Biochemist: The target is a DUF2591 domain-containing protein from Gammaproteobacteria, or possibly one domain of it: MSEFVEVKTADLVGKALDYATAKAAGIPMFEMGESWPGNAAVTEATKVNPAVICDLKRGLYLEASLRSVPWSPSTDWGQGGPLIEKHAVTLTPFAINFGGAPSYWLVQPWDQQGLAVDGPTALVAACRAIVASVLGETVSVPKELLS

The starting minibinder is: GPRLPVGLFVIENEEDKKKAEEAVKKLKERGLEVELEFIKALDKLRAAIYVYPVIPKSELDKILEEILKNSGLKQP

Structure prediction before any mutation:
Amino acid sequence: MSEFVEVKTADLVGKALDYATAKAAGIPMFEMGESWPGNAAVTEATKVNPAVICDLKRGLYLEASLRSVPWSPSTDWGQGGPLIEKHAVTLTPFAINFGGAPSYWLVQPWDQQGLAVDGPTALVAACRAIVASVLGETVSVPKELLS
Amino acid sequence: GPRLPVGLFVIENEEDKKKAEEAVKKLKERGLEVELEFIKALDKLRAAIYVYPVIPKSELDKILEEILKNSGLKQP
């Protein structure tokens, strides 16, 4: 049985951020163990609409139509890009390496310009902004995702 | 023309705010048009520094490195 801990949205990274992003995006989520592959209930639930499977040993997976791929919107543009578009965020790059290429990002929802979030990549900052806009400044995540 | 976001710094106290203001003052003394914005990013506070470039990029980069790197401010 998973134990949940509260984390500041501004500090989310990795699997914890990806988990929170799925929750904020309203994607159905299932917590699974040994019976996950081939589970009839999961198969039926994901025939038409994808779901995120949280397997505490194997990590996060996007499951749809008997297909399973790692769920990582904070590092995978194919998964994060549609979320950026749906949630309509403004991305501002900063060249914090003193005149070099952009290396840090400030993100604001277009309709909540007073809500700013930042991060070391566009996807990390965007996912944090989406989580902040929907779930607020803290979020509960399974502690196993904070490794 | 467009403003360039050239610095984003951690602000934890009033001394950090003063360091940011001093860095901007030094940039302005070098002839740059500069803006400073304090941005609340959730539970964090940032100083955002922007310049309106009217000098070559290589010259701008040297001034930014000299003043911002030596400002005593922390990057996120």

Structural biologist: However plausible they seem, all the structures and binding effects here are predictions, not measurements.

Biochemist: The binder's E12 sits in a loop, with no steady target contact. What is the expected affinity change for E12K?

Structural biologist: None to speak of. Lysine finds no partner either, so the charge reversal probably happens too far away to matter. The starting design remains the current lead.

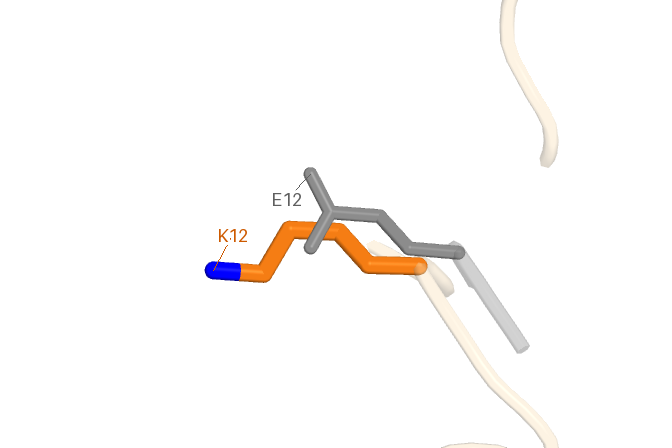
E12K, with no target residue close enough to draw; close-ups show old side chains gray, new ones orange and target residues blue. The close-ups each come from a single predicted structure, whose polar contacts are dashed; only those that persist from model to model count as bonds in the text.

Biochemist: L68, in the binder's second helix, rests against target F98. Does L68K leave binding intact?

Structural biologist: No, it impairs predicted binding. Lysine only grazes target I96, and binder F9 and K69 also lose F98. A charged side chain probably covers that aromatic ring less well than leucine.

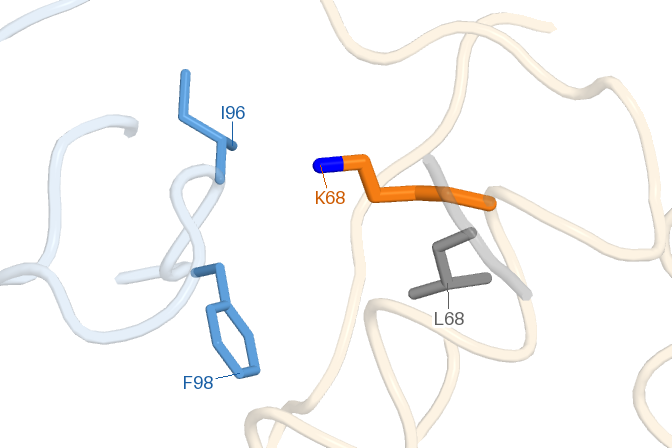
L68K beside target I96 and F98.

Biochemist: R46, on the binder's third strand, forms a salt bridge with target D118. What would you expect from R46Q?

Structural biologist: Much weaker binding, likely. No reliable bound arrangement emerges, so I cannot describe new contacts, but neutral glutamine cannot replace the charge pairing.

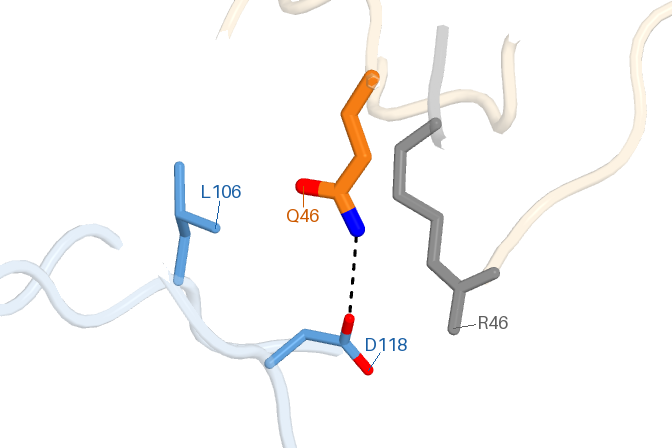
R46Q beside target L106 and D118.

Biochemist: P5, on the binder's first strand, lies against target T92 and F94 and makes a backbone hydrogen bond with A95. Would P5L outcompete the current lead?

Structural biologist: No, it is predicted to lose badly. The binder's placement becomes uncertain. Leucine may be awkward to fit where the backbones meet.

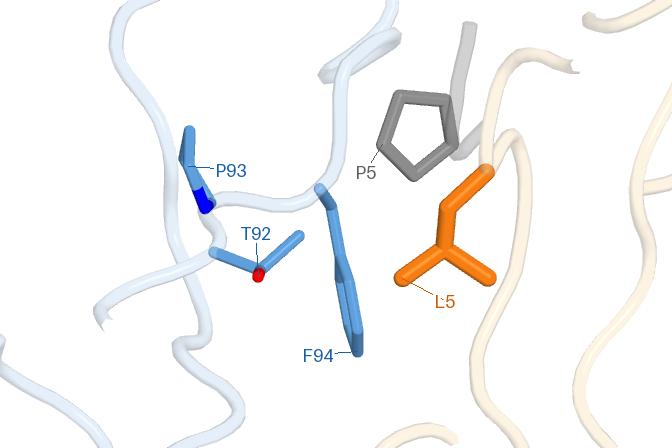
P5L beside target T92, P93 and F94.

Biochemist: K57, in the binder's second helix, just brushes target G99. What affinity change is expected for K57S?

Structural biologist: Essentially none. Serine makes no steady contact, and a few binder contacts with target F98 and G99 lapse, apparently at little cost. The current lead stays.

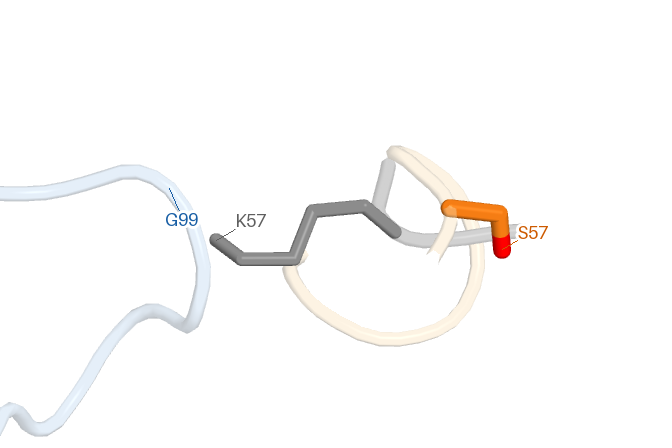
K57S beside target G99.

Biochemist: Does P5G, removing the ring that touches target T92 and F94, leave binding intact?

Structural biologist: Yes, and it improves predicted binding. Glycine gives up that packing but keeps the backbone bond to target A95, while binder L42 gains target L115. Perhaps a flexible residue without a side chain lets the backbones meet more comfortably. This becomes the current lead.

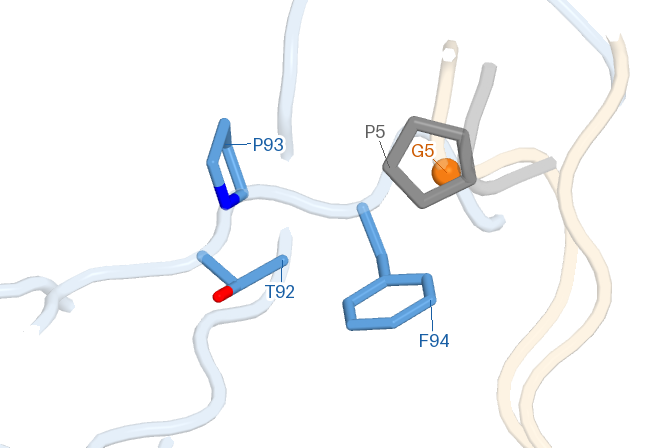
P5G beside target T92, P93 and F94.

Biochemist: Binder L8, on the first strand, touches target F94, Y104 and D118, and binder D43, in a loop, pairs with target K8. What would you expect from L8H+D43E?

Structural biologist: Weaker binding, likely. Histidine keeps the aromatic contacts and hydrogen-bonds to D118, but glutamate loses K8 and approaches the target's negative D11. Repulsion could explain the drop, though the mutations cannot be separated.

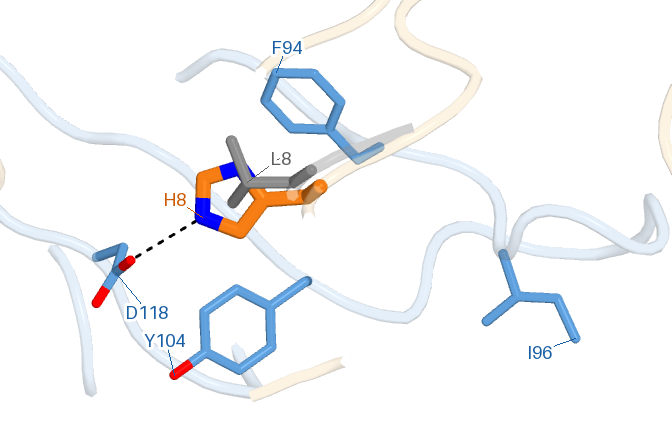
L8H beside target F94, I96, Y104 and D118.

Biochemist: Binder G5 holds target A95 through its backbone alone. Would G5Y outcompete the current lead?

Structural biologist: No, plausibly it would lose. Tyrosine keeps that bond and restores packing on target T92 and F94, while binder L42 loses L115. As with proline, touching more here seems no advantage, perhaps because bulk shifts the binder's seating.

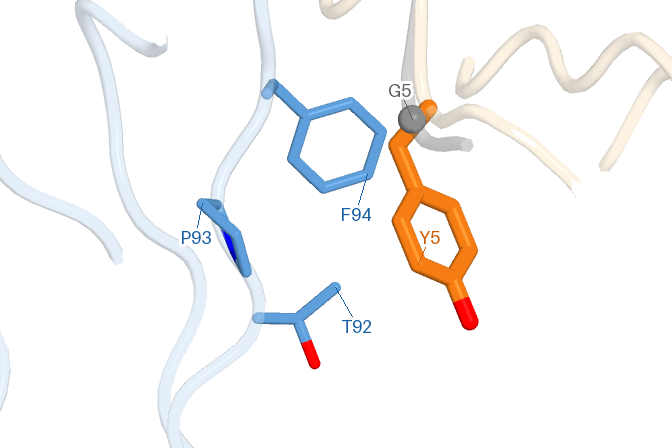
G5Y beside target T92, P93 and F94.

Biochemist: A41, on the binder's second strand, sits against target A116. What is the expected affinity change for A41S?

Structural biologist: An increase. Serine hydrogen-bonds to both the backbone and side chain of target D118. A small hydroxyl seems well suited to this polar spot, outweighing binder L42's lost contacts with L115 and E137. The current lead now carries P5G+A41S.

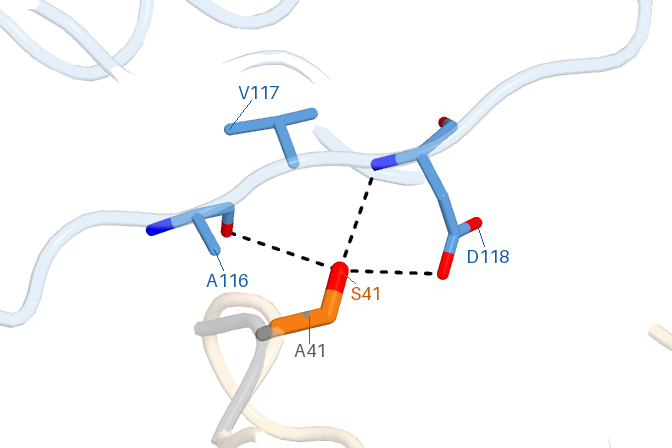
A41S beside target A116, V117 and D118.

Biochemist: With binder S41 bonded to target D118 and binder D43 paired with target K8, does S41A+D43T leave binding intact?

Structural biologist: No, predicted binding suffers severely. Alanine returns to target A116, threonine only skims A10, and binder K44 loses its salt bridge to D11. Stripping several polar links together probably explains the size of the loss.

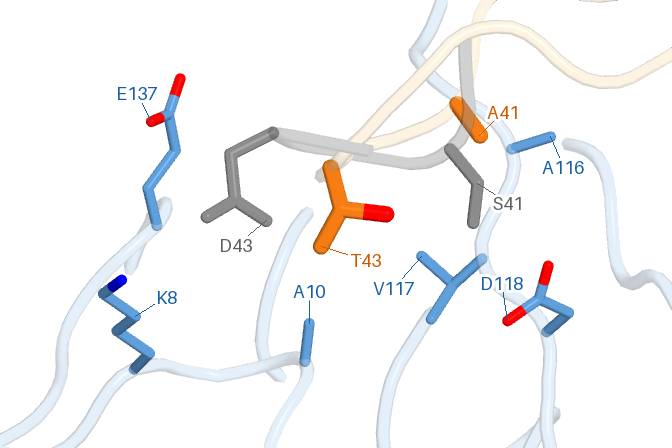
S41A+D43T beside target K8, A10, A116, V117, D118 and E137.

Biochemist: Binder G5 bonds to target A95, and A48, on the binder's third strand, touches target F94. What would you expect from G5S+A48R?

Structural biologist: Far weaker binding, likely. Serine touches F94 but loses the backbone bond. Arginine reaches target L106 and hydrogen-bonds to Q108, while binder Y50 loses F94. The sheet may be displaced, by either mutation or both.

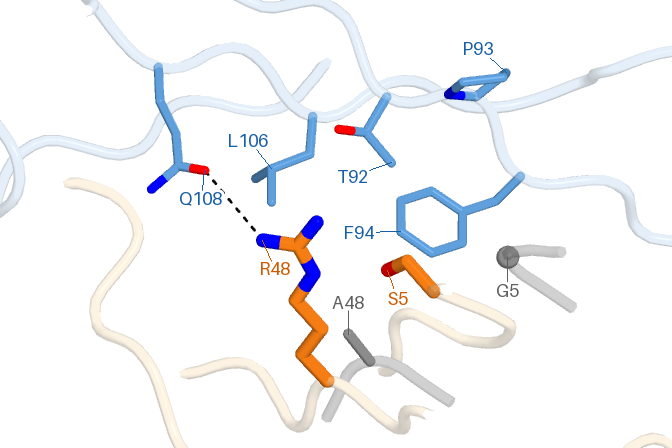
G5S+A48R beside target T92, P93, F94, L106 and Q108.

Biochemist: K44, on the binder's third strand, pairs with target D11, and binder A48 meets target F94. Would K44R+A48R outcompete the current lead?

Structural biologist: No, it is predicted to lose heavily. R44 preserves the salt bridge. R48 lies against target F94 and L106, and binder I39 loses L106. Both A48R mutants fare badly, suggesting a poor fit for a long, charged residue there, though it never appears alone.

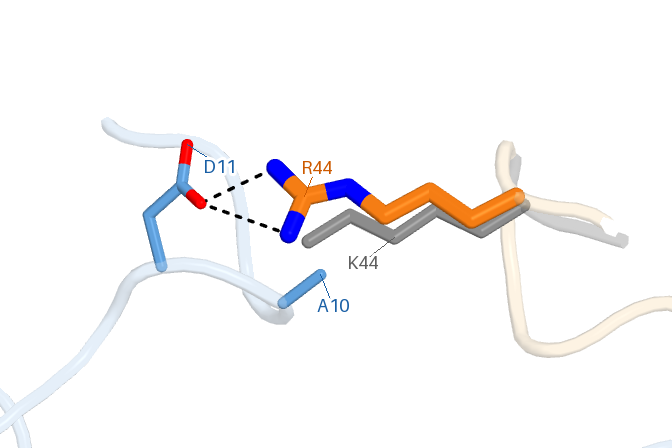
K44R beside target A10 and D11.

Biochemist: Binder I39, on the second strand, contacts target L106, and binder G5 bonds to A95. What affinity change is expected for G5I+I39F?

Structural biologist: A large decrease. There is no dependable model of the complex. Trouble with isoleucine would fit the other results at position 5, but phenylalanine could also contribute.

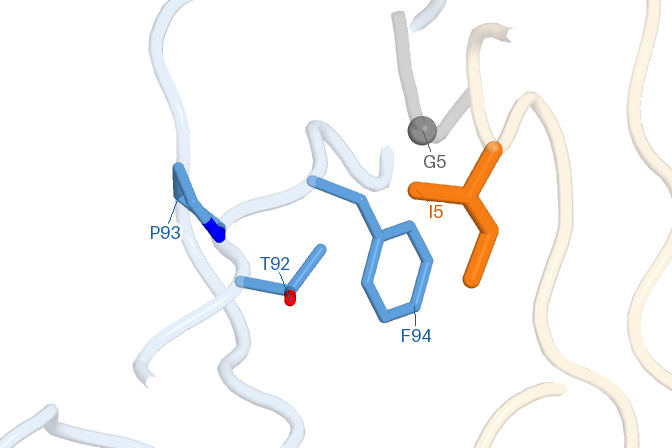
G5I beside target T92, P93 and F94.

Biochemist: Binder F9, on the first strand, touches target F98. Binder L42, in a loop, nestles among target T9, A10, V117 and A132, with a backbone bond to A116. Does F9L+L42R leave binding intact?

Structural biologist: No, it greatly impairs predicted binding. L9 has no steady contact. R42 pairs with target D118 but nears positive R128, losing the A116 bond and most of leucine's packing. Vacating that largely nonpolar pocket is probably costly, although F9L may share responsibility.

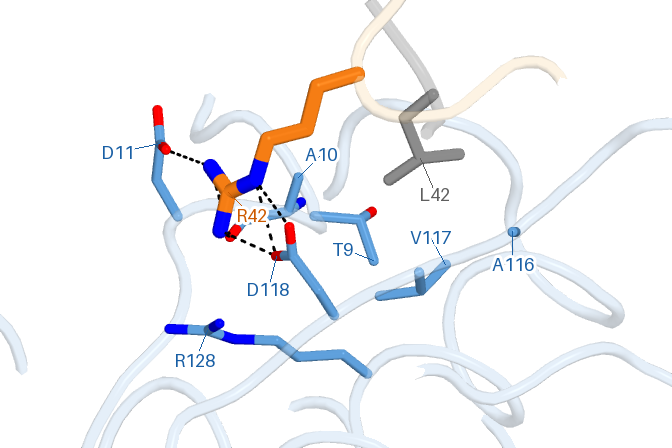
L42R beside target T9, A10, D11, A116, V117, D118 and R128.

Biochemist: G7, on the binder's first strand, lightly touches target F94, A95 and I96, while E65, in its second helix, lies against F98. What would you expect from G7S+E65K?

Structural biologist: Stronger binding, probably. Serine's contacts remain faint, lysine only grazes F98, and binder L42 regains target E137. The contacts do not explain the gain or single out either mutation. Both join the current lead.

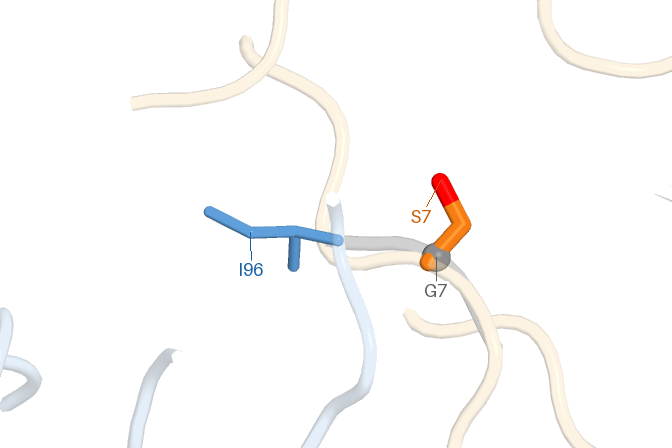
G7S beside target I96.

Biochemist: Binder L42 occupies its pocket by target V117, and binder L68 rests on target F98. Would L42Y+L68S outcompete the current lead?

Structural biologist: No, it is predicted to fall far behind. Tyrosine shifts toward target L115 and hydrogen-bonds to the A132 backbone, abandoning T9, A10, V117 and the A116 bond. Binder S41 loses D118, while S68 still touches F98. The ring may be too large for the pocket, and serine may cover F98 poorly.

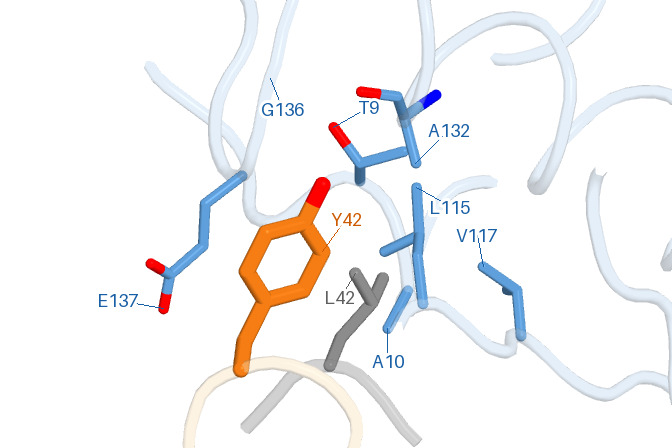
L42Y beside target T9, A10, L115, V117, A132, G136 and E137.

Biochemist: Binder L68 still meets target F98 in the current lead. What is the expected affinity change for L68K here?

Structural biologist: A large decrease. Lysine does reach F98 this time, but binder K69 loses it, and binder K57 loses a hydrogen bond to the target's G100 backbone. Both backgrounds suggest that leucine seats this helix better.

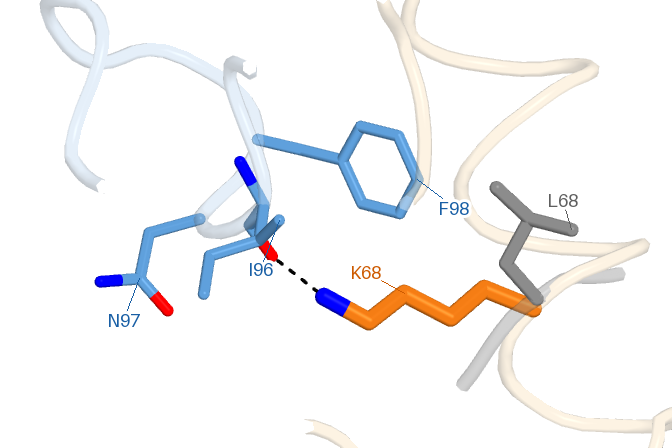
L68K beside target I96, N97 and F98.

Biochemist: Does R46Q, replacing the binder arginine paired with target D118, leave the current lead's binding intact?

Structural biologist: No, it impairs predicted binding, though less drastically than before. Glutamine hydrogen-bonds to D118 and binder K44 takes up a salt bridge there, but binder S41 loses its bonds to it. The rearranged network apparently compensates only partly for arginine.

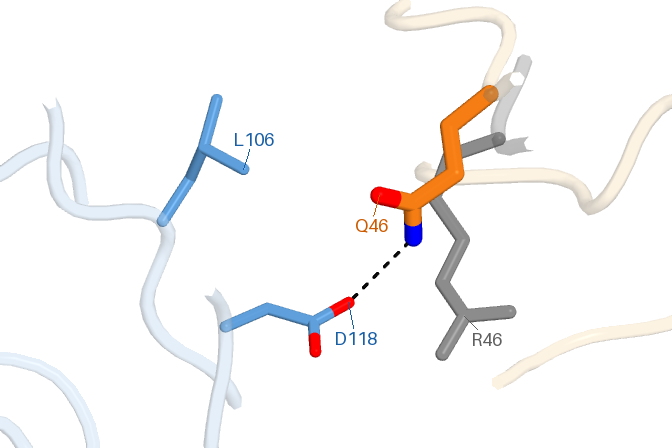
R46Q beside target L106 and D118.

Biochemist: I49, on the binder's third strand, has only a glancing contact with target F94. What would you expect from I49V?

Structural biologist: Weaker binding, likely. Valine touches F94 just as faintly, and binder Q75 gains a hydrogen bond to the target's I96 backbone. The contacts leave the loss unexplained; the missing methyl group might matter within the binder's own fold.

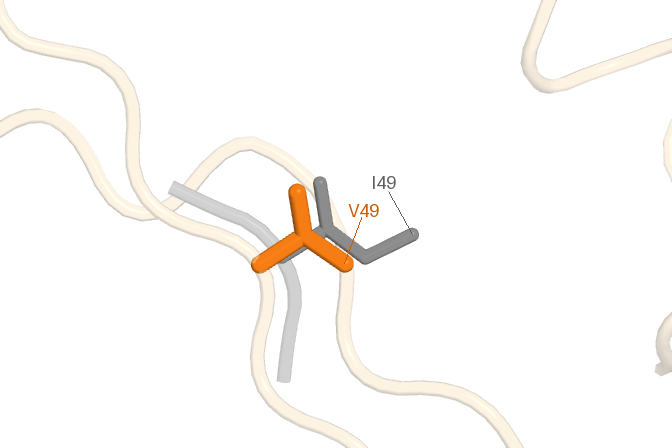
I49V, with no target residue close enough to draw.

Biochemist: Which design is best overall?

Structural biologist: The one carrying P5G+G7S+A41S+E65K, predicted to bind far better than the start, with a confidently modelled interface: GPRLGVSLFVIENEEDKKKAEEAVKKLKERGLEVELEFIKSLDKLRAAIYVYPVIPKSELDKILKEILKNSGLKQP

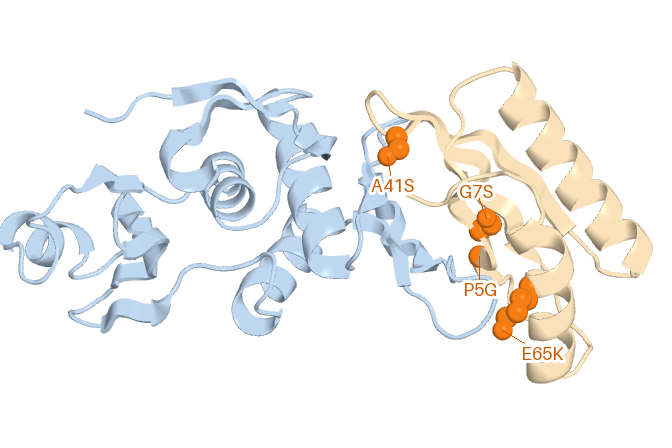
The final complex, with the target pale blue, the binder pale orange and side chains differing from the start as orange spheres.

Biochemist: What does this target want from a binder?

Structural biologist: The predictions favor backbone bonds to target A95 and A116, made by glycine at binder position 5 and leucine at 42, whose side chain fills the pocket by A10, V117 and A132. Target D118 is best served by a small hydroxyl at binder 41 and arginine at 46. Alongside, binder D43 and K44 complement target K8 and D11.

The nonpolar surface is covered by binder L8, A48 and Y50 on target F94, binder I39 on L106, and binder F9 and L68 on F98. The models favor keeping leucine at 68 and isoleucine at 49, and taking S7 and K65 as a pair.

They argue against bulk at binder position 5, lysine at 68 and glutamine at 46. Large or charged replacements at 42 and 48, and changes to D43, also look risky, though that evidence comes only from paired mutations. Extra contacts do little for predicted binding when they come at the cost of these anchors.